Review of antibody substitutions against a bAvd-like domain-containing protein

The target is a bAvd-like domain-containing protein from the Patescibacteria group.

Target sequence: MIDQLIIFQKIYDLYLYTHRMVARFPKAQRFLLSNALLKTNMEMIRLTVIANSKPDRRAEQKKISVNLDLFRVYVRVAKDVGFLSIKKYGVVAEKINEIGRLLNAWMRVSRL

Starting antibody, heavy chain variable domain (HC) and light chain variable domain (LC), each numbered sequentially: VH: QVQLQQSGAELSKPGASVKMSCKASGYTFTEYAIHWIKQRPGQGLEWIGYIFPEVGSTEYNQNFKDKATLTADKSSSTAYMELSSLTSEDSAVYYCARGSEYFAYWGQGTTLTVSS VL: DIQLTQSPSSLAVSAGDNVTMSCKSSQSLFDEDSQKNALAWYQQKPGQSPKLLIYWASERYSGVPDRFTGSGSGTDFTLTISRVQVEDLAIYYCHQYLNGDTFGGGTKLEIK

The structures and the binding effects described here all came from computation; none was measured in a laboratory.

The first round combined three substitutions: HC Ala33 to Gly in CDR-H1, LC Asp33 to Asn in CDR-L1 and LC Tyr97 to Arg in CDR-L3. HC Ala33 had only slight contact with target Glu94. LC Asp33 lay against target Tyr17 and Met21, made a backbone hydrogen bond to Arg20, and formed salt bridges with Arg24 and Lys88. LC Tyr97 made a backbone hydrogen bond to target Lys87. For this triple variant, the predicted binding affinity declined by a large margin, and the starting antibody remained the working design. The model could not place the complex reliably, so the new contacts are unknown. One likely factor is that Asn has no negative charge to offer target Arg24 and Lys88.

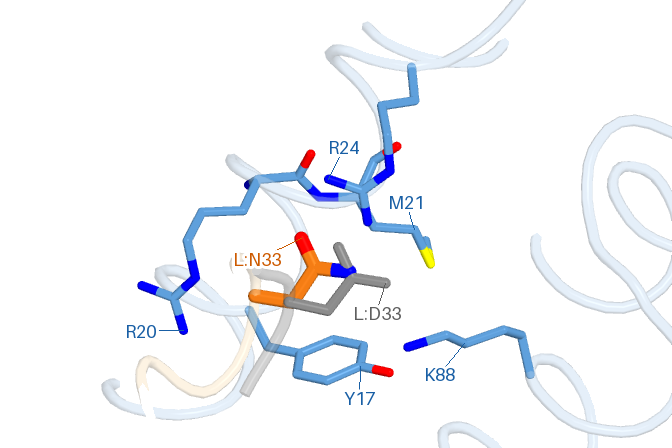
LC Asp33 to Asn, with the old side chain in gray, the new one in orange and target Tyr17, Arg20, Met21, Arg24 and Lys88 in blue, the variant laid onto the earlier design's pose. Each close-up shows one of several predicted models, with close polar atoms joined by dashes; the text counts only contacts that most of the models share.

The second round paired HC Val55 to Gln in CDR-H2 with LC Gln35 to Leu in CDR-L1. HC Val55 had only glancing contact with target Arg76 and Tyr89, while LC Gln35 rested against Arg20. Once both substitutions were made, the interaction with the target was predicted to be strengthened, and the pair was carried into the working design. HC Gln55 now lay along Arg76 and hydrogen-bonded to Lys79, and LC Leu35 kept its place against Arg20. HC Tyr50 also gained a hydrogen bond to the backbone of Ile86. A polar side chain probably suits the Arg76 and Lys79 area better than valine, though the two changes were not separated.

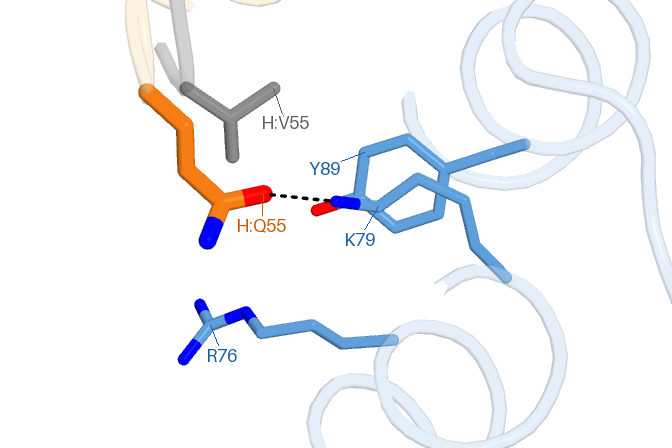
HC Val55 to Gln beside target Arg76, Lys79 and Tyr89.

The third round changed HC Tyr32 to Phe in CDR-H1 and LC Asp33 to Glu. HC Tyr32 lay against target Glu94 and hydrogen-bonded to Arg101; LC Asp33 had the Tyr17, Met21, Arg20, Arg24 and Lys88 contacts already described. Following these substitutions, the binder was predicted to bind the target far more weakly, so neither was kept. HC Phe32 still lay against Glu94 but had lost the link to Arg101, as expected for a ring without a hydroxyl. LC Glu33 kept every listed contact of the aspartate, so the contacts show no fault there.

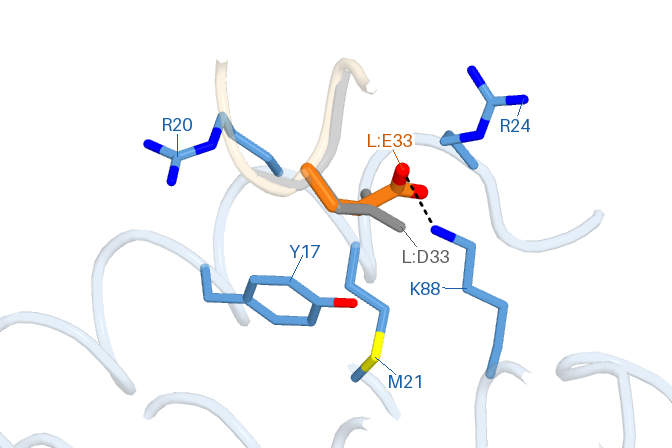
LC Asp33 to Glu beside target Tyr17, Arg20, Met21, Arg24 and Lys88.

The fourth round brought together HC Glu101 to Asp in CDR-H3, LC Glu32 to Gly and LC Leu35 to Gln. HC Glu101 sat against target Val91. LC Glu32 made a backbone hydrogen bond to Arg20 and a salt bridge with Arg24, and LC Leu35 covered part of Arg20. In terms of binding the target, the three substitutions presumably made the binder inferior to the working design, which stayed unchanged. HC Asp101 made only light contact with Lys87 and Val91, perhaps because its side chain is shorter. LC Gly32 kept the backbone bond but not the salt bridge, LC Gln35 still rested on Arg20, and HC Tyr50 lost its bond to the backbone of Ile86. The round does not show which change mattered most.

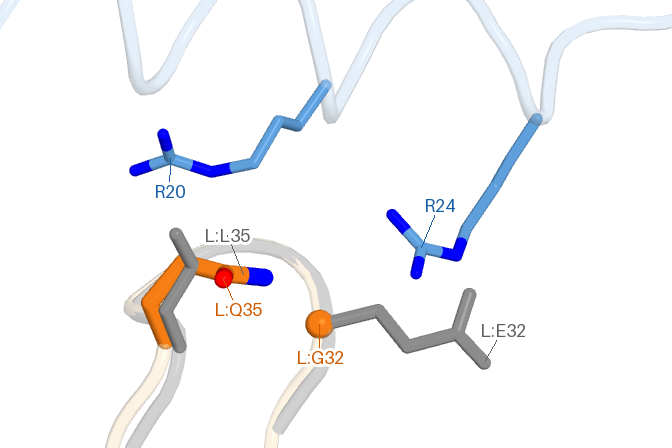
LC Glu32 to Gly and LC Leu35 to Gln beside target Arg20 and Arg24.

The fifth round placed valine at two heavy-chain positions, Ser57 in CDR-H2 and Glu101 in CDR-H3. HC Ser57 had slight contact with target Lys79 and Ile86, and HC Glu101 lay against Val91. The prediction for this binder was that HC Ser57 to Val with HC Glu101 to Val made it bind the target much worse, and the working design was retained. Both valines gained nonpolar contact, one with Ile86 and the other with Lys87 and Val91. Meanwhile HC Glu31 lost its backbone hydrogen bond to Asn97 and its salt bridge with Arg101. The loss of a negative charge at HC 101, close to Lys87, may have contributed.

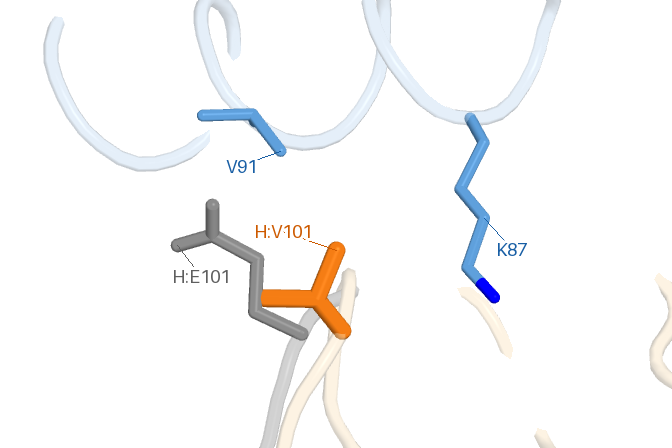
HC Glu101 to Val beside target Lys87 and Val91.

The sixth round joined HC Glu31 to Pro in CDR-H1 with LC Asp33 to Glu. HC Glu31 lay against target Asn97, made a backbone hydrogen bond to it, and formed a salt bridge with Arg101. LC Asp33 again held its place among Tyr17, Arg20, Met21, Arg24 and Lys88. The complex bearing both substitutions was predicted to be much looser than with the working design, which went forward unaltered. HC Pro31 still touched Asn97 but had lost both polar links, a plausible part of the decline. LC Glu33 once more kept the aspartate's contacts, so its own effect remains unclear.

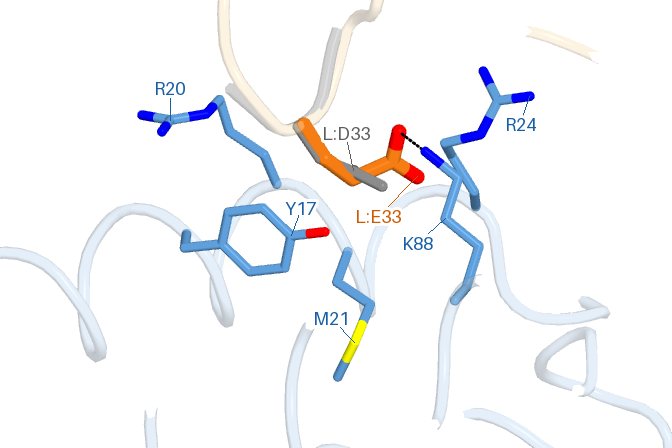
LC Asp33 to Glu, as modelled in this variant, beside target Tyr17, Arg20, Met21, Arg24 and Lys88.

The seventh round changed HC Glu31 to Phe, HC Tyr50 to Arg in CDR-H2 and LC Gly100 to Leu in CDR-L3. HC Glu31 contacted target Asn97 and Arg101 as before. HC Tyr50 lay against Ile86 and Lys87 and hydrogen-bonded to the backbone of both, while LC Gly100 made a backbone hydrogen bond to Lys87. For this variant, the predicted binding affinity held about steady, and the working design was not replaced. HC Phe31 kept the backbone bond to Asn97 and reached Arg72, HC Arg50 touched only Lys87, and LC Leu100 had no lasting contact. HC Tyr32 lost its bond to Arg101 and LC Asp101 its salt bridge with Lys87. With so many losses, the contacts do not explain the level result.

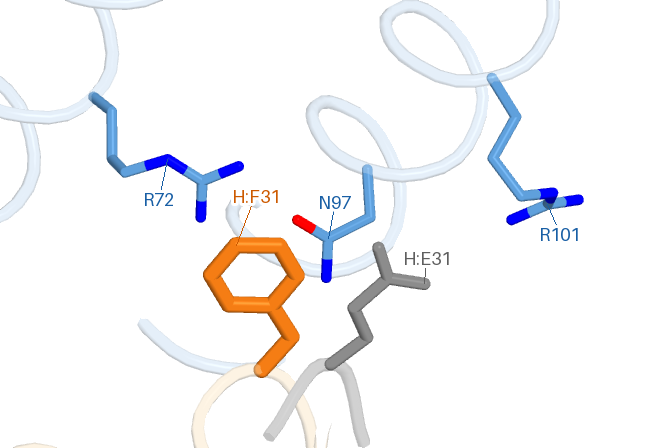
HC Glu31 to Phe beside target Arg72, Asn97 and Arg101.

The eighth round took LC Asp33 to Val and LC Tyr97 to Lys. The aspartate supplied the salt bridges with target Arg24 and Lys88, along with its contacts to Tyr17, Arg20 and Met21; the tyrosine supplied a backbone hydrogen bond to Lys87. Once these substitutions were made, the interaction with the target was predicted to be badly undermined, and both were dropped. The model gave no dependable placement from which to read new contacts. Uncharged valine could not replace the aspartate's salt bridges, which is a likely part of the problem.

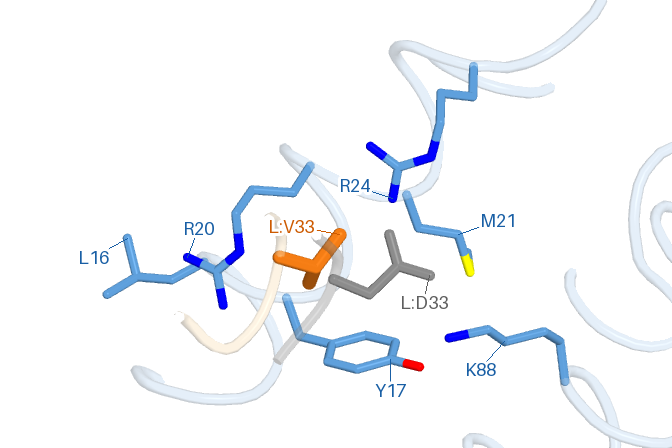
LC Asp33 to Val, laid onto the earlier design's pose, with target Leu16, Tyr17, Arg20, Met21, Arg24 and Lys88.

The ninth round altered two CDR-H2 neighbors, HC Phe52 to Leu and HC Glu54 to Asp. HC Phe52 lay against target Tyr89 and Ala93, while HC Glu54 hydrogen-bonded to Tyr89 and formed a salt bridge with Arg76. Following these substitutions, the binder was predicted to bind the target more strongly, and both joined the working design. HC Leu52 settled against Ile86, Tyr89 and Gly90. HC Asp54 kept the bond to Tyr89 but not the salt bridge. Leucine's compact, nonpolar side chain probably suits this patch, although the pair was tested only together.

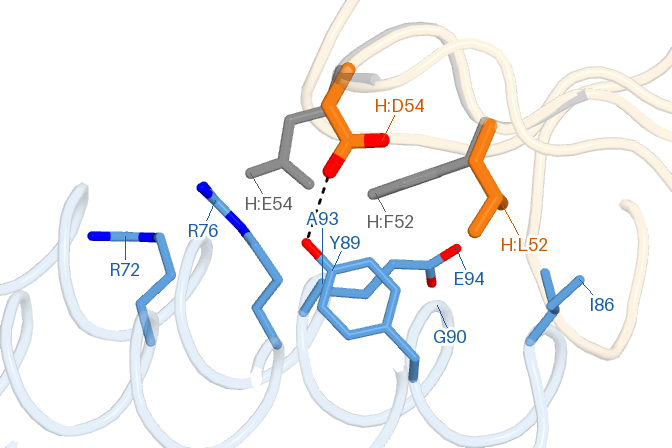
HC Phe52 to Leu and HC Glu54 to Asp among target Arg72, Arg76, Ile86, Tyr89, Gly90, Ala93 and Glu94.

The tenth round combined HC Phe29 to Leu in CDR-H1, HC Ser57 to Ala and LC Glu32 to Gln. HC Phe29 had no lasting target contact, HC Ser57 lay against target Ile86, and LC Glu32 formed a salt bridge with Arg24. In terms of binding the target, the three substitutions presumably made the binder superior to the previous working design, and they were carried forward. HC Leu29 still had no lasting contact, HC Ala57 only grazed Ile86, and LC Gln32 sat loosely near Arg20 and Arg24. The contacts became thinner, so they do not explain the gain.

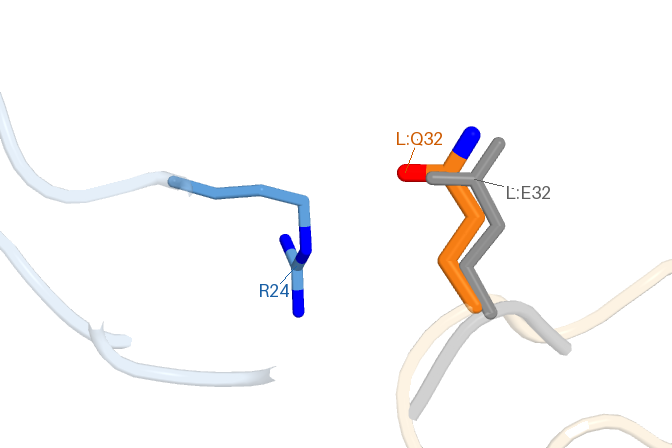
LC Glu32 to Gln beside target Arg24.

The eleventh round changed HC Glu31 to Arg, HC Thr58 to Ser in CDR-H2 and HC Glu101 to Leu. HC Glu31 contacted target Asn97 and Arg101, including the salt bridge; HC Thr58 had slight contact with Ile86, and HC Glu101 lay against Val91. The prediction for this binder was that the trio made it bind the target much worse, and the working design was left alone. HC Arg31 hydrogen-bonded to Asn97 but sat near Arg72, where two positive charges would be expected to repel. HC Ser58 was little different from threonine, and HC Leu101 lay against Lys87 and Val91.

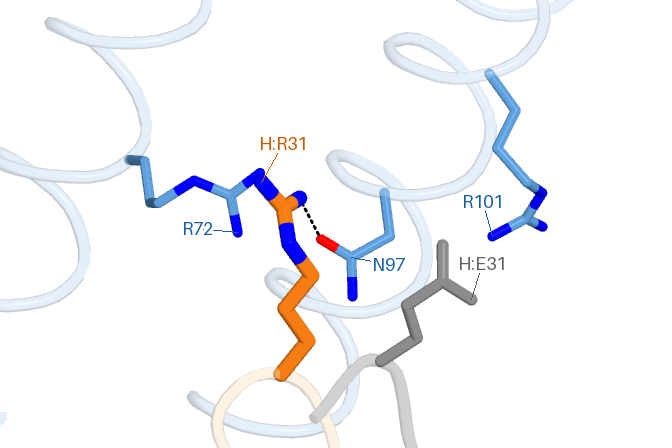
HC Glu31 to Arg beside target Arg72, Asn97 and Arg101.

The twelfth round tried HC Tyr50 to Trp, HC Gly99 to Arg in CDR-H3 and LC Gln32 back to Glu. HC Tyr50 lay against target Ile86 and Lys87 and hydrogen-bonded to the backbone of Lys87. HC Gly99 came close to Glu94, and LC Gln32 lightly contacted Arg20 and Arg24. The complex bearing all three was predicted to be far looser than with the working design, which was kept. No trustworthy placement emerged, so the new contacts are unknown. A long arginine in place of glycine may have crowded the interface.

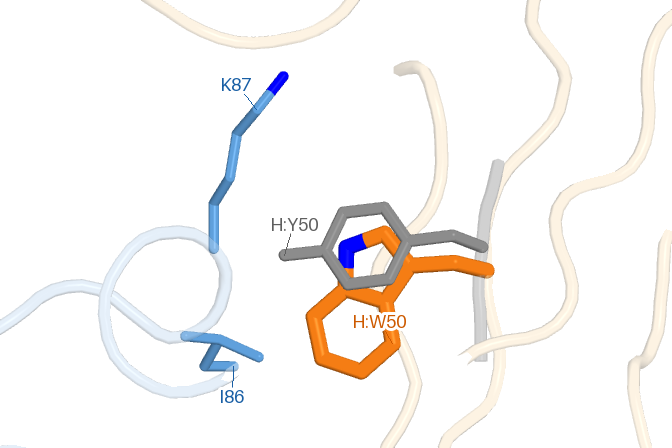
HC Tyr50 to Trp, laid onto the earlier design's pose, with target Ile86 and Lys87.

The thirteenth round returned HC Asp54 to Glu and changed HC Ala57 to Leu. HC Asp54 hydrogen-bonded to target Tyr89, and HC Ala57 lightly contacted Ile86. For this variant, the predicted binding affinity stayed about the same, and the working design was not updated. HC Glu54 had no lasting contact, while HC Leu57 lay against Lys79, Ile86 and Tyr89. HC Gln55 no longer rested on Arg76. The added nonpolar contact may have offset the polar loss.

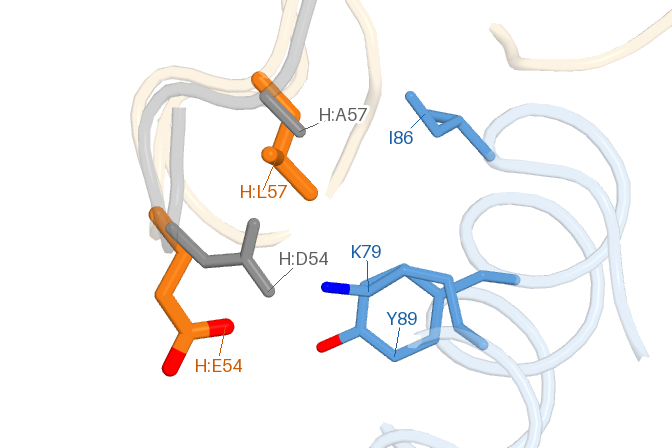
HC Asp54 to Glu and HC Ala57 to Leu beside target Lys79, Ile86 and Tyr89.

The fourteenth round paired HC Tyr32 to Arg with HC Leu52 to Gln. HC Tyr32 lay against target Glu94 and hydrogen-bonded to Arg101; HC Leu52 covered Ile86, Tyr89 and Gly90. Once both were made, the interaction with the target was predicted to be severely undermined, and neither was adopted. HC Arg32 formed a salt bridge with Glu94 but stood close to Arg101, where repulsion is likely. HC Gln52 kept only faint contact with Ile86 and Gly90.

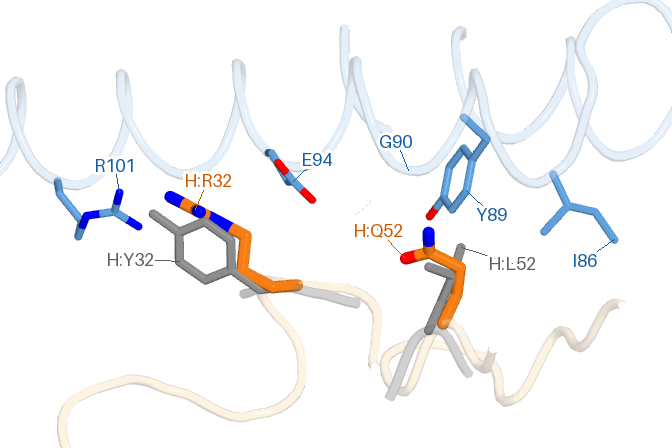
HC Tyr32 to Arg and HC Leu52 to Gln among target Ile86, Tyr89, Gly90, Glu94 and Arg101.

The fifteenth round joined HC Glu31 to Gln with LC Tyr97 to Pro. HC Glu31 was bonded to target Asn97 through its backbone and to Arg101 by a salt bridge, and LC Tyr97 made its backbone hydrogen bond to Lys87. Following these substitutions, the binder was predicted to bind the target about as strongly as before, and the working design stood. HC Gln31 kept the backbone bond and hydrogen-bonded to Arg101, so its polarity may have covered for the missing charge. LC Pro97 retained the bond to Lys87.

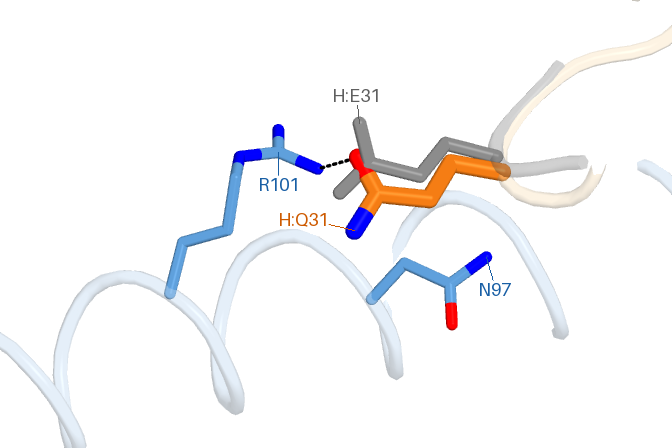
HC Glu31 to Gln beside target Asn97 and Arg101.

The sixteenth round combined HC Tyr32 to Glu, HC Gln55 to Met and LC Leu35 to Lys. HC Tyr32 contacted target Glu94 and Arg101, HC Gln55 lay along Arg76 and hydrogen-bonded to it, and LC Leu35 rested against Arg20. In terms of binding the target, these substitutions presumably made the binder far inferior to the working design, and they were set aside. The placement was too uncertain to interpret. Lysine beside Arg20 would bring two positive charges together, one possible cause among three changes.

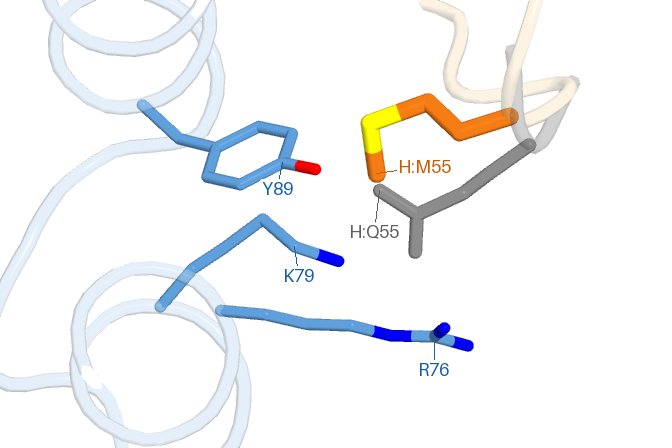
HC Gln55 to Met, laid onto the earlier design's pose, with target Arg76, Lys79 and Tyr89.

The seventeenth round changed HC Gly99 to Lys and LC Gly100 to Tyr. HC Gly99 had slight contact with target Glu94, and LC Gly100 made a backbone hydrogen bond to Lys87. The prediction for this binder was that the pair made it bind the target much worse, and the working design was unchanged. Again the model offered no reliable placement. Replacing glycine with a much larger side chain at both sites may have crowded the interface.

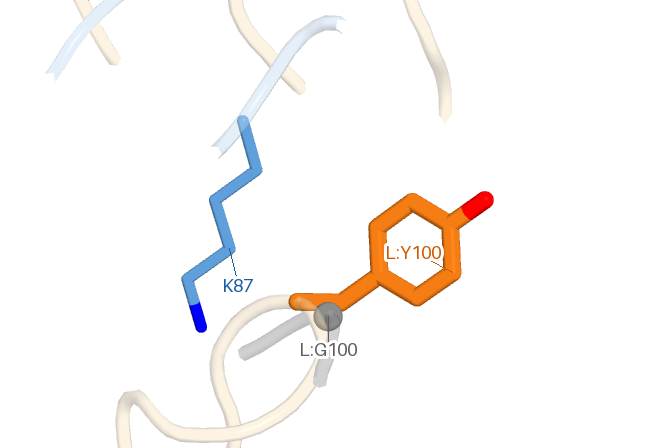
LC Gly100 to Tyr beside target Lys87.

The best design overall was therefore the one reached in the tenth round, predicted to bind far better than the starting antibody. It carried HC Leu29, Leu52, Asp54, Gln55 and Ala57, and LC Gln32 and Leu35.

Final antibody: VH: QVQLQQSGAELSKPGASVKMSCKASGYTLTEYAIHWIKQRPGQGLEWIGYILPDQGATEYNQNFKDKATLTADKSSSTAYMELSSLTSEDSAVYYCARGSEYFAYWGQGTTLTVSS VL: DIQLTQSPSSLAVSAGDNVTMSCKSSQSLFDQDSLKNALAWYQQKPGQSPKLLIYWASERYSGVPDRFTGSGSGTDFTLTISRVQVEDLAIYYCHQYLNGDTFGGGTKLEIK

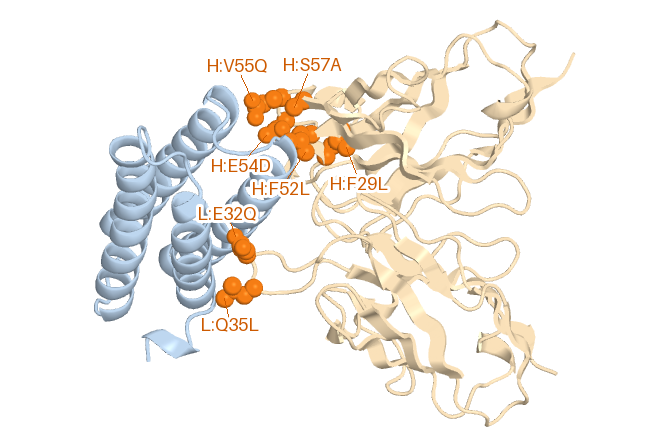
The whole final complex, with the target in pale blue, the binder in pale orange and the side chains that differ from the start shown as orange spheres.

The predictions favor a binder that answers this target's positive surface with well-placed negative and polar groups, around a small nonpolar center. On the light chain, Asp33 looks central, facing target Arg24 and Lys88. All four rounds that changed it were predicted far worse, even when glutamate kept its contacts, but it was never changed alone. LC Asp31 and Asp101, untested here, pair with Lys88 and Lys87. At LC 97 the useful contact comes from the backbone, so proline was tolerated, whereas lysine and arginine appeared only in failing combinations. LC 35 is best kept free of positive charge beside Arg20.

On the heavy chain, Tyr32 is worth keeping between Glu94 and Arg101: phenylalanine, arginine and glutamate all appeared in rounds predicted far worse. Position 31 was more forgiving. Glutamine and phenylalanine held level in their combinations and kept the backbone bond to Asn97, while proline and arginine lost it and fared badly. Position 52 favors leucine against Ile86, Tyr89 and Gly90, and position 55 favors glutamine near Arg76. Glutamate is the safest choice at position 101, since aspartate, valine and leucine all came with predicted losses. Position 57 accepts alanine, and leucine there held level.

The main things to avoid are added positive charge near the target's arginines and lysines, and large side chains at HC Gly99, where both lysine and arginine coincided with large predicted losses. Most rounds mixed several substitutions, so these lessons are leanings; testing the changes singly would sharpen them.